# Editing a nanobody against RlpA

The target was the endolytic peptidoglycan transglycosylase RlpA from Comamonadaceae.

Target sequence: MLHGRKTASGERYDMNELTAAHKTLPFGTRVIVRSLQTGREVAVRIVDRGPHLKNRIIDLSHAAAAALGIKGHGISEVQIVQQMPARPAAGELAPRSASPQ

Starting nanobody, numbered sequentially: QVQLQESGGGLVQPGGSLRLSCAASGLTEDILGMGWFRQAPGKEREFVAMISLYTRRTDYADSVKGRFTISRDNGKNTVYLQMDSLKPEDTAVYYCAAEGPYVFGGRSPEEYDSWGQGTQVTVSS

This is the structural model for those sequences.
């Protein structure tokens, strides 16, 4: 993912933020991702769609991958361990999209 | 913004048991995990045990595996360290620590942002 490109959520990808791409989770969702390699955990915010590769469940920002201590070139095994509650807005978050009913 | 308060330290004979408690208050929703470290006189602060508050996974230093158990309150704001089969080598100030909102799982003291004031555990020979 190229730094500065517009993501599916409309924000620009910042490689230094703890963000991820997911196929279906709503944008703004916070999840805990754990590396099966290192056992470390990181909380990330979903801002983009993908990955489009069949066997990947999540694409992490550069900073999120680094926080997990995983290697930069290979496919790294991670799992989504928990969806977190929304954080109270200290810096005012964008409104959430209404769910279709 | 998180305050940590340890309790439960004291003097105990070798082979005895103690249970340490750490109560967290303040912005506790920002904590991903909590742990225990200890520091003996003249030594660096060393990792003892940790628990992830959202995933409930635990980890232990090799020196305490099988003797110490970390657990948490159902209310999520209190973590416990049950210390059994205590040895003189376990004598130290025990510190509670917390990390979040973004990363957790490290064993180095430098990775933790919030600390309690410590509670003394003394195992007399």

Every structure and binding outcome described here was computed, not measured.

1. E29D+G100N+G106W was predicted to be strongly beneficial and became the running best. In CDR1, Asp29 formed salt bridges with target Arg30 and Arg87, which Glu29 had not. In CDR3, Trp106 lay against target Arg40 and Ala67 and hydrogen-bonded to the Ala67 backbone, while Asn100 made no lasting contact. The nanobody shifted, losing its Glu111 salt bridge to target Arg40. No single edit could be credited.

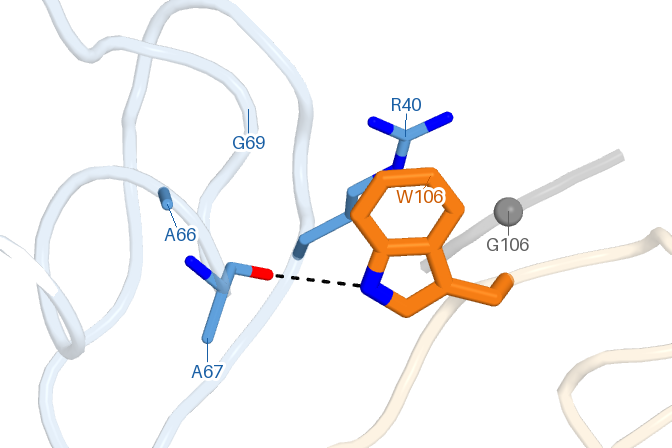
G106W near target Arg40 and Ala67, with the old side chain gray, the new one orange and target residues blue. These views use one predicted model apiece and draw its polar contacts as dashes; the text goes by what most predictions agree on, which may be fewer bonds.

2. For F104G+G105Y+W106G, the prediction was strongly deleterious. In CDR3, Phe104 had rested against target Glu41 and shared a backbone hydrogen bond with it. Gly104 did neither, and Gly106 gave up the tryptophan's contacts. Tyr105 reached target Glu41 instead, but perhaps could not replace the backbone pairing with that strand.

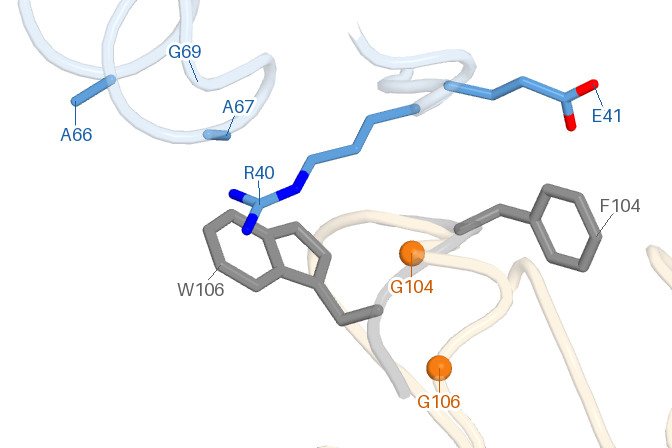
W106G and F104G near target Arg40, Glu41 and Ala67.

3. D29P+T55I+W106G was predicted to be strongly deleterious. It removed the charge behind Asp29's salt bridges and the ring of Trp106, and altered Thr55, a marginal CDR2 contact. The variant could not be placed reliably on the target, leaving the cause unresolved.

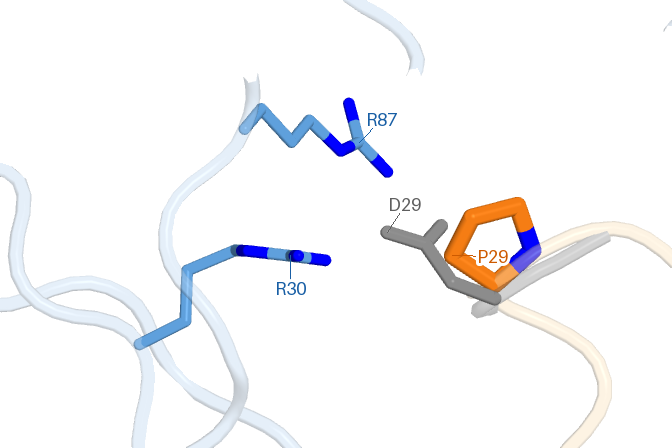
D29P, overlaid on the earlier pose, near target Arg30 and Arg87.

4. On its own, L32P was predicted to be strongly deleterious. Leu32 in CDR1 had nestled against Val42 and Ala43 on a target strand, and no dependable binding mode emerged with proline. Its short ring probably could not cover this hydrophobic patch, and may also have distorted the loop.

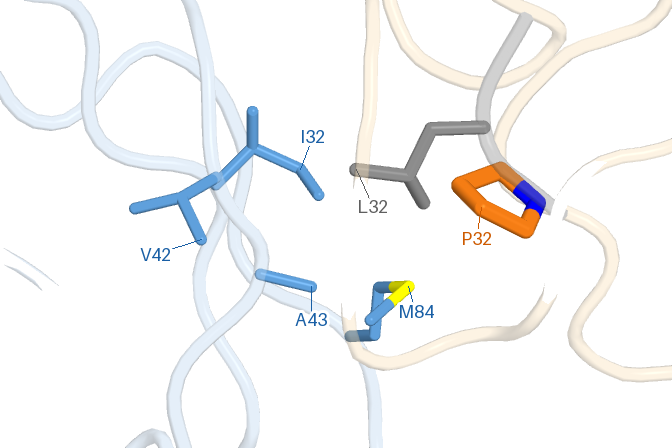
L32P near target Ile32, Val42 and Ala43.

5. The combination D29F+L32S+Y54K was predicted to be strongly deleterious. It took away Asp29's charge, Leu32's hydrophobic bulk and the CDR2 ring of Tyr54, which had lain across target Ile32, Gln82 and Met84. The model settled on no clear arrangement, and any of these losses could have contributed.

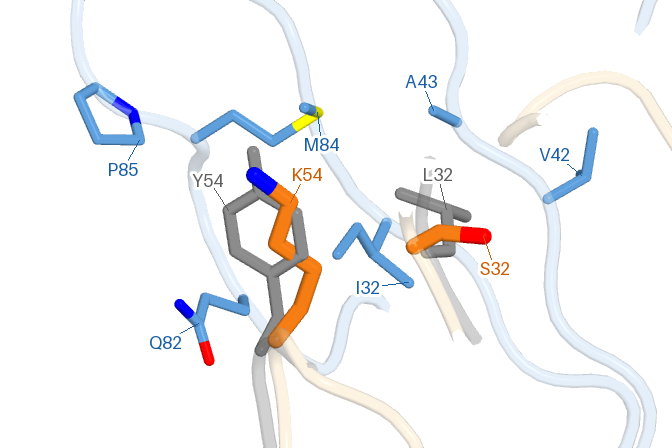
Y54K and L32S, overlaid on the earlier pose, near target Ile32, Val42, Ala43 and Met84.

6. A strongly deleterious effect was predicted for L32M+Y102V+W106F. Met32 met target Met84 instead of Val42 and Ala43. In CDR3, Val102 lost Tyr102's contact with target Leu18 and its backbone hydrogen bond to target Ala43, while Phe106 retained only target Ala67. Although all three replacements were hydrophobic, the nanobody moved and Asp29's salt bridges broke, suggesting that shape mattered too.

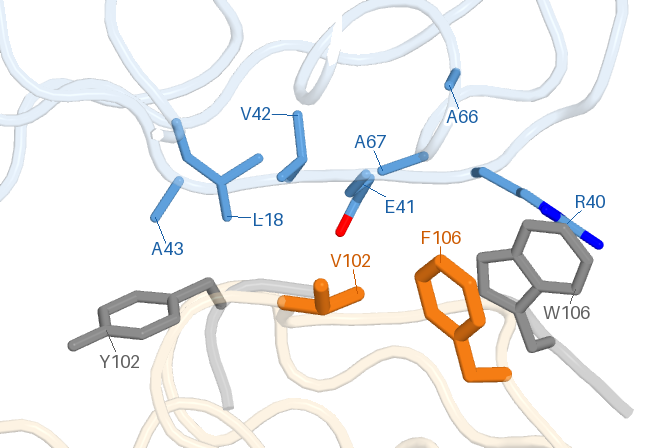
W106F and Y102V near target Leu18, Arg40, Ala43 and Ala67.

7. Y54R was predicted to be strongly deleterious. A flexible cation replaced the flat ring covering target Ile32, Gln82 and Met84, and the complex could no longer be modelled with confidence. This largely nonpolar surface probably suited the ring better.

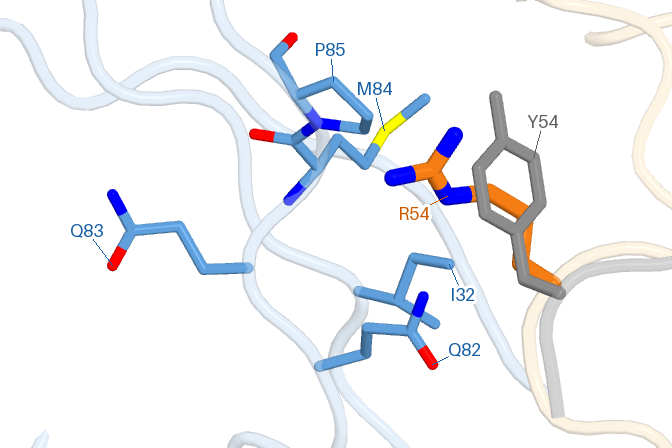
Y54R, overlaid on the earlier pose, near target Ile32, Gln82 and Met84.

8. The single edit L32Q was predicted to be strongly deleterious. Glutamine is close to leucine in size, yet it yielded no reliable placement. Its amide needs hydrogen-bond partners, which the side chains of target Val42 and Ala43 could not supply, so polarity was a plausible cause.

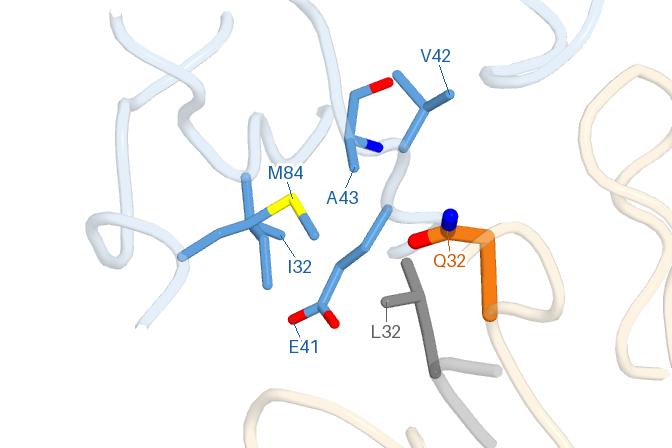
L32Q near target Ile32, Val42 and Ala43.

9. W106G alone was predicted to be beneficial and was carried forward. Gly106 only brushed target Arg40, and Asp29's salt bridges disappeared. However, the repositioned CDR2 gained hydrogen bonds from Ser52 to target Glu41 and from the Tyr54 backbone to target Gln82, while Thr55 reached target Ile32. Despite its contacts, tryptophan had apparently hindered the overall fit, so the first variant's gain probably came from E29D, G100N or both.

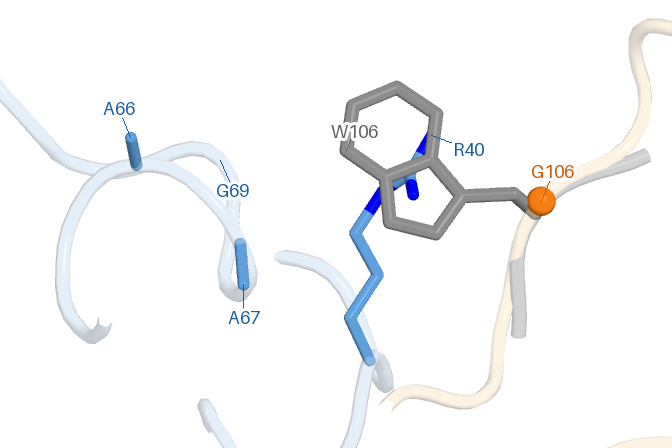
W106G near target Arg40 and Ala67.

10. D30N+G105F+G106L was predicted to be strongly deleterious. It neutralized Asp30 in CDR1, which had paired with target Arg87, and put bulky side chains on two CDR3 glycines near target Arg40. With no trustworthy model of the complex, lost charge could not be distinguished from crowding.

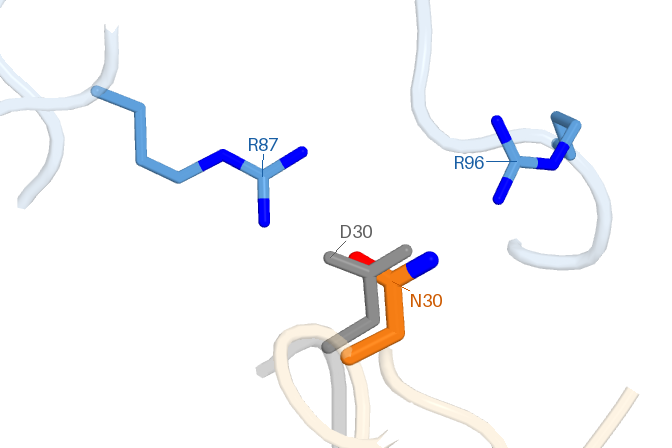
D30N, overlaid on the earlier pose, near target Arg87 and Arg96.

11. The prediction for R56P+S108G+D113A was beneficial, making it the running best. Unlike Arg56, Pro56 in CDR2 touched the target, at its terminal Gln101. Neither CDR3 position, 108 or 113, made a lasting contact before or after. As the nanobody resettled, Asp29 regained both salt bridges and Arg57 paired with target Glu41, though the Ser52 and Tyr54 hydrogen bonds were lost. Altered loop shape may have helped, but no edit was isolated.

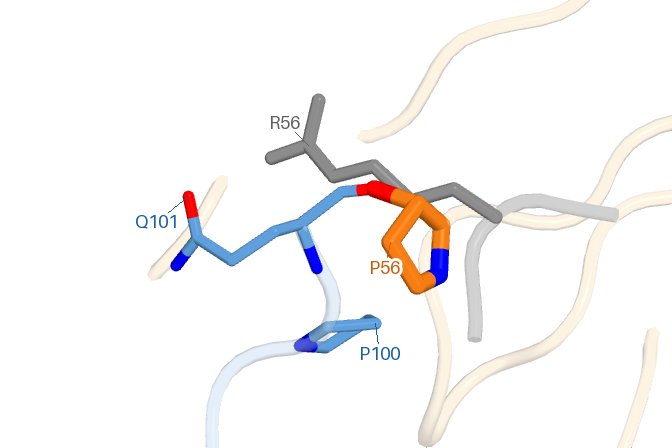
R56P near target Pro100 and Gln101.

12. P56I was predicted to be neutral and was not kept. Ile56 lost the contact with target Gln101, and framework Arg72 left target Pro100, while Tyr54 picked up target Gln82 and Arg57 target Gly39. Contacts with the target's tail thus seemed replaceable, and proline itself inessential.

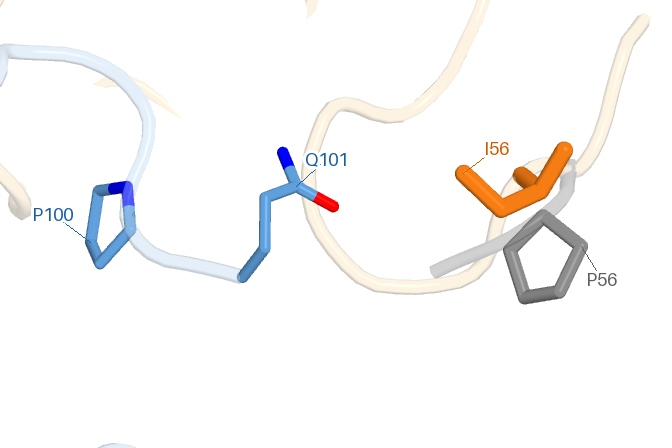
P56I near target Pro100 and Gln101.

13. Together, L53V+Y54F+G106D were predicted to be strongly deleterious. Leu53 in CDR2 had made no lasting contact, Phe54 kept the ring that had covered target Ile32 and Met84, and Asp106 added charge near target Arg40. No convincing complex emerged, so the tyrosine hydroxyl could not be singled out.

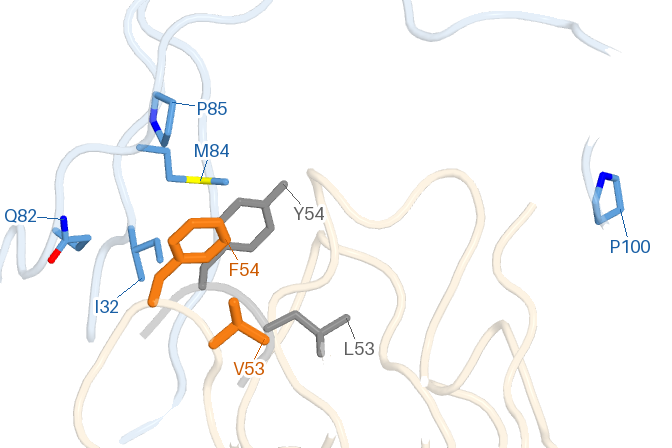
Y54F and L53V near target Ile32, Gln82 and Met84.

14. D30Y+L32I+G106D was predicted to be strongly deleterious. Asp30 had by then only grazed target Arg87, whereas Leu32 sat against target Ile32 and Ala43. Isoleucine's branch next to the backbone might have fitted poorly there, but with two accompanying edits and an uncertain placement, this remained conjecture.

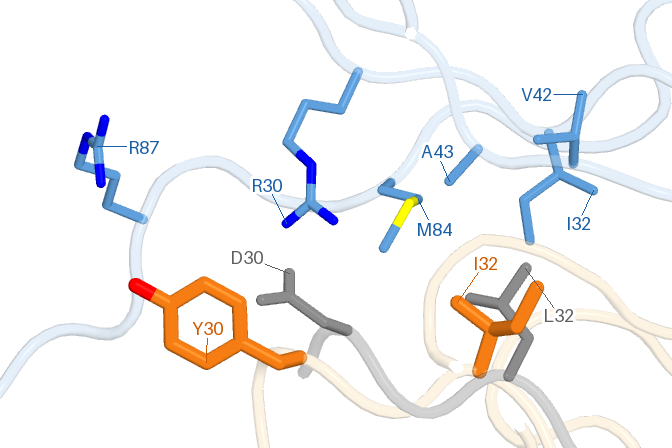
L32I and D30Y near target Arg30, Ile32, Ala43 and Arg87.

15. A deleterious effect was predicted for D30S+Y54R+P56D. Arg54 kept contact with target Ile32, hydrogen-bonded to target Gln82 and formed a salt bridge with target Glu41, but left target Met84 and approached the like charge of target Arg34. Ser30 and Asp56 made no lasting contacts. Leu32 lost its hydrophobic partners and Asp29 its bridge to target Arg30, which may have outweighed the new bonds.

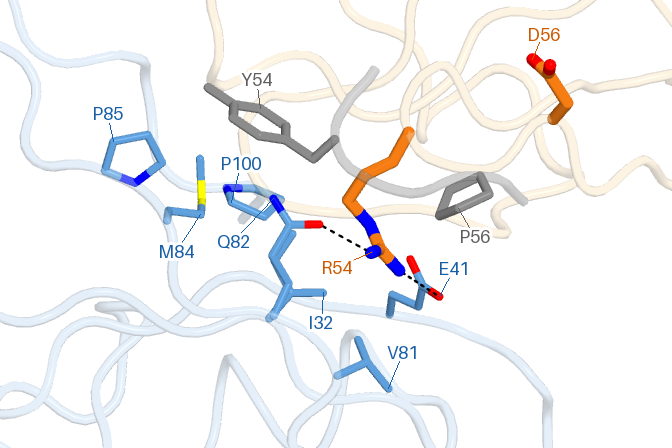
Y54R and P56D near target Ile32, Glu41, Gln82 and Met84.

16. D29E+P56R+Y102G was predicted to be deleterious. Glu29 preserved both salt bridges, showing that either acid could reach them in this setting, while Arg56 lost target Gln101. Gly102 kept the backbone hydrogen bond to target Ala43 but had no ring to cover target Leu18. That lost packing was a plausible, though unisolated, cause.

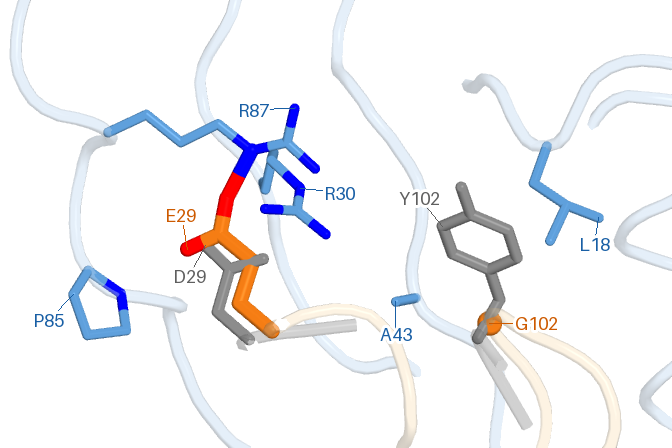
D29E and Y102G near target Leu18, Arg30, Ala43 and Arg87.

17. By itself, E111G was predicted to be strongly deleterious. Glu111 in CDR3 had formed a salt bridge with target Arg40, whereas glycine made no lasting contact and the nanobody shifted. The first variant had managed without this bridge, but the running best appeared to depend on it, or on the loop shape that glutamate supported.

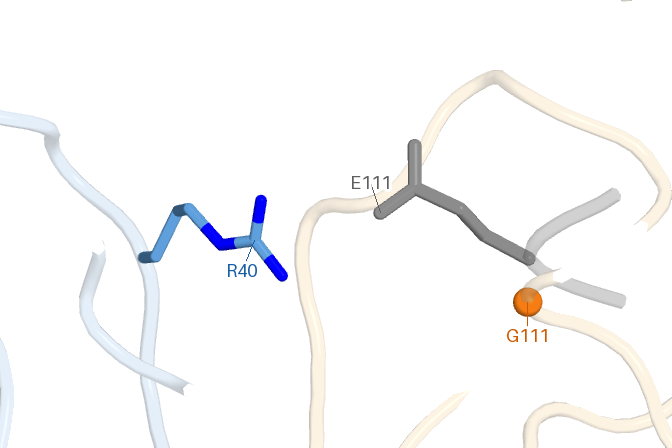
E111G near target Arg40.

18. Tested alone, G106D was predicted to be deleterious. Asp106 formed a salt bridge with target Arg40, but Glu111 lost its own. The two acids apparently competed for one partner, so the edit traded a bridge rather than adding one, while giving up glycine's flexibility.

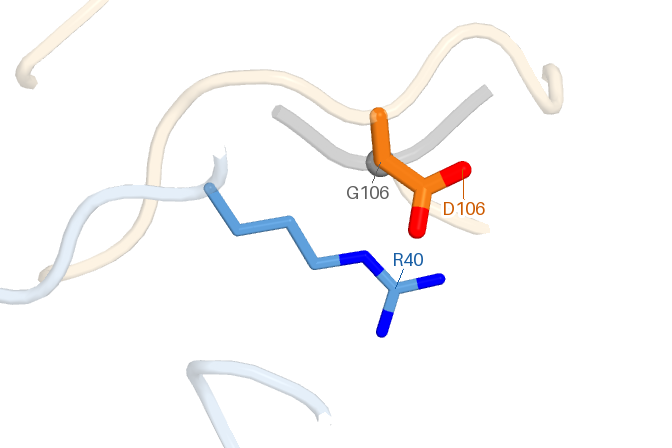
G106D near target Arg40.

19. D29S+P56A+E111D was predicted to be strongly deleterious. Ser29 lost the salt bridges to target Arg30 and Arg87, and Ala56 lost target Gln101. Asp111 retained its charge but only skimmed target Arg40, probably because it was one carbon shorter than glutamate. Losing ionic contacts in both CDR1 and CDR3 was a likely explanation.

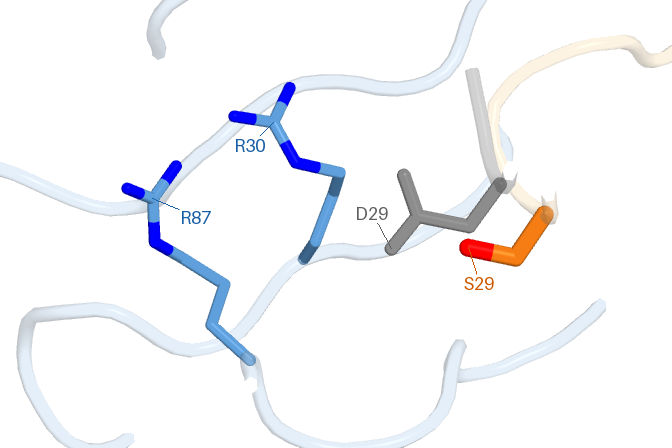
D29S near target Arg30 and Arg87.

The best design overall was variant 11, carrying E29D+R56P+G100N+S108G+D113A. Its interface was modelled with confidence, and together its edits were predicted to be strongly beneficial relative to the start.

Final nanobody: QVQLQESGGGLVQPGGSLRLSCAASGLTDDILGMGWFRQAPGKEREFVAMISLYTPRTDYADSVKGRFTISRDNGKNTVYLQMDSLKPEDTAVYYCAAENPYVFGGRGPEEYASWGQGTQVTVSS

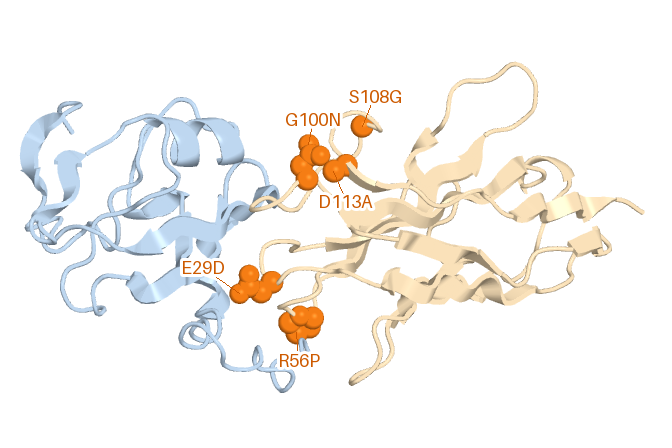
The final complex, with the target pale blue, the nanobody pale orange and side chains differing from the start as orange spheres.

Against this target, the predictions favored a hydrophobic core of contacts supported by salt bridges. Nanobody Leu32 covered target Ile32 and Ala43, and Tyr54 covered target Ile32 and Met84. In CDR3, Tyr102 and Phe104 paired through their backbones with target Ala43 and Glu41 while resting against target Leu18 and Glu41, although their rings were never tested singly. The predictions also favored an acid at nanobody position 29 for target Arg30 and Arg87, and glutamate at 111 for target Arg40. Nanobody Arg57 paired with target Glu41 but was never varied.

Glycine was preferred at nanobody position 106, while 56 accepted proline or isoleucine. The predictions argued against proline or a polar residue at 32, a positive charge at 54, a shorter side chain at 111, and a large ring or competing acid at 106. A new contact was best judged alongside the contacts it displaced.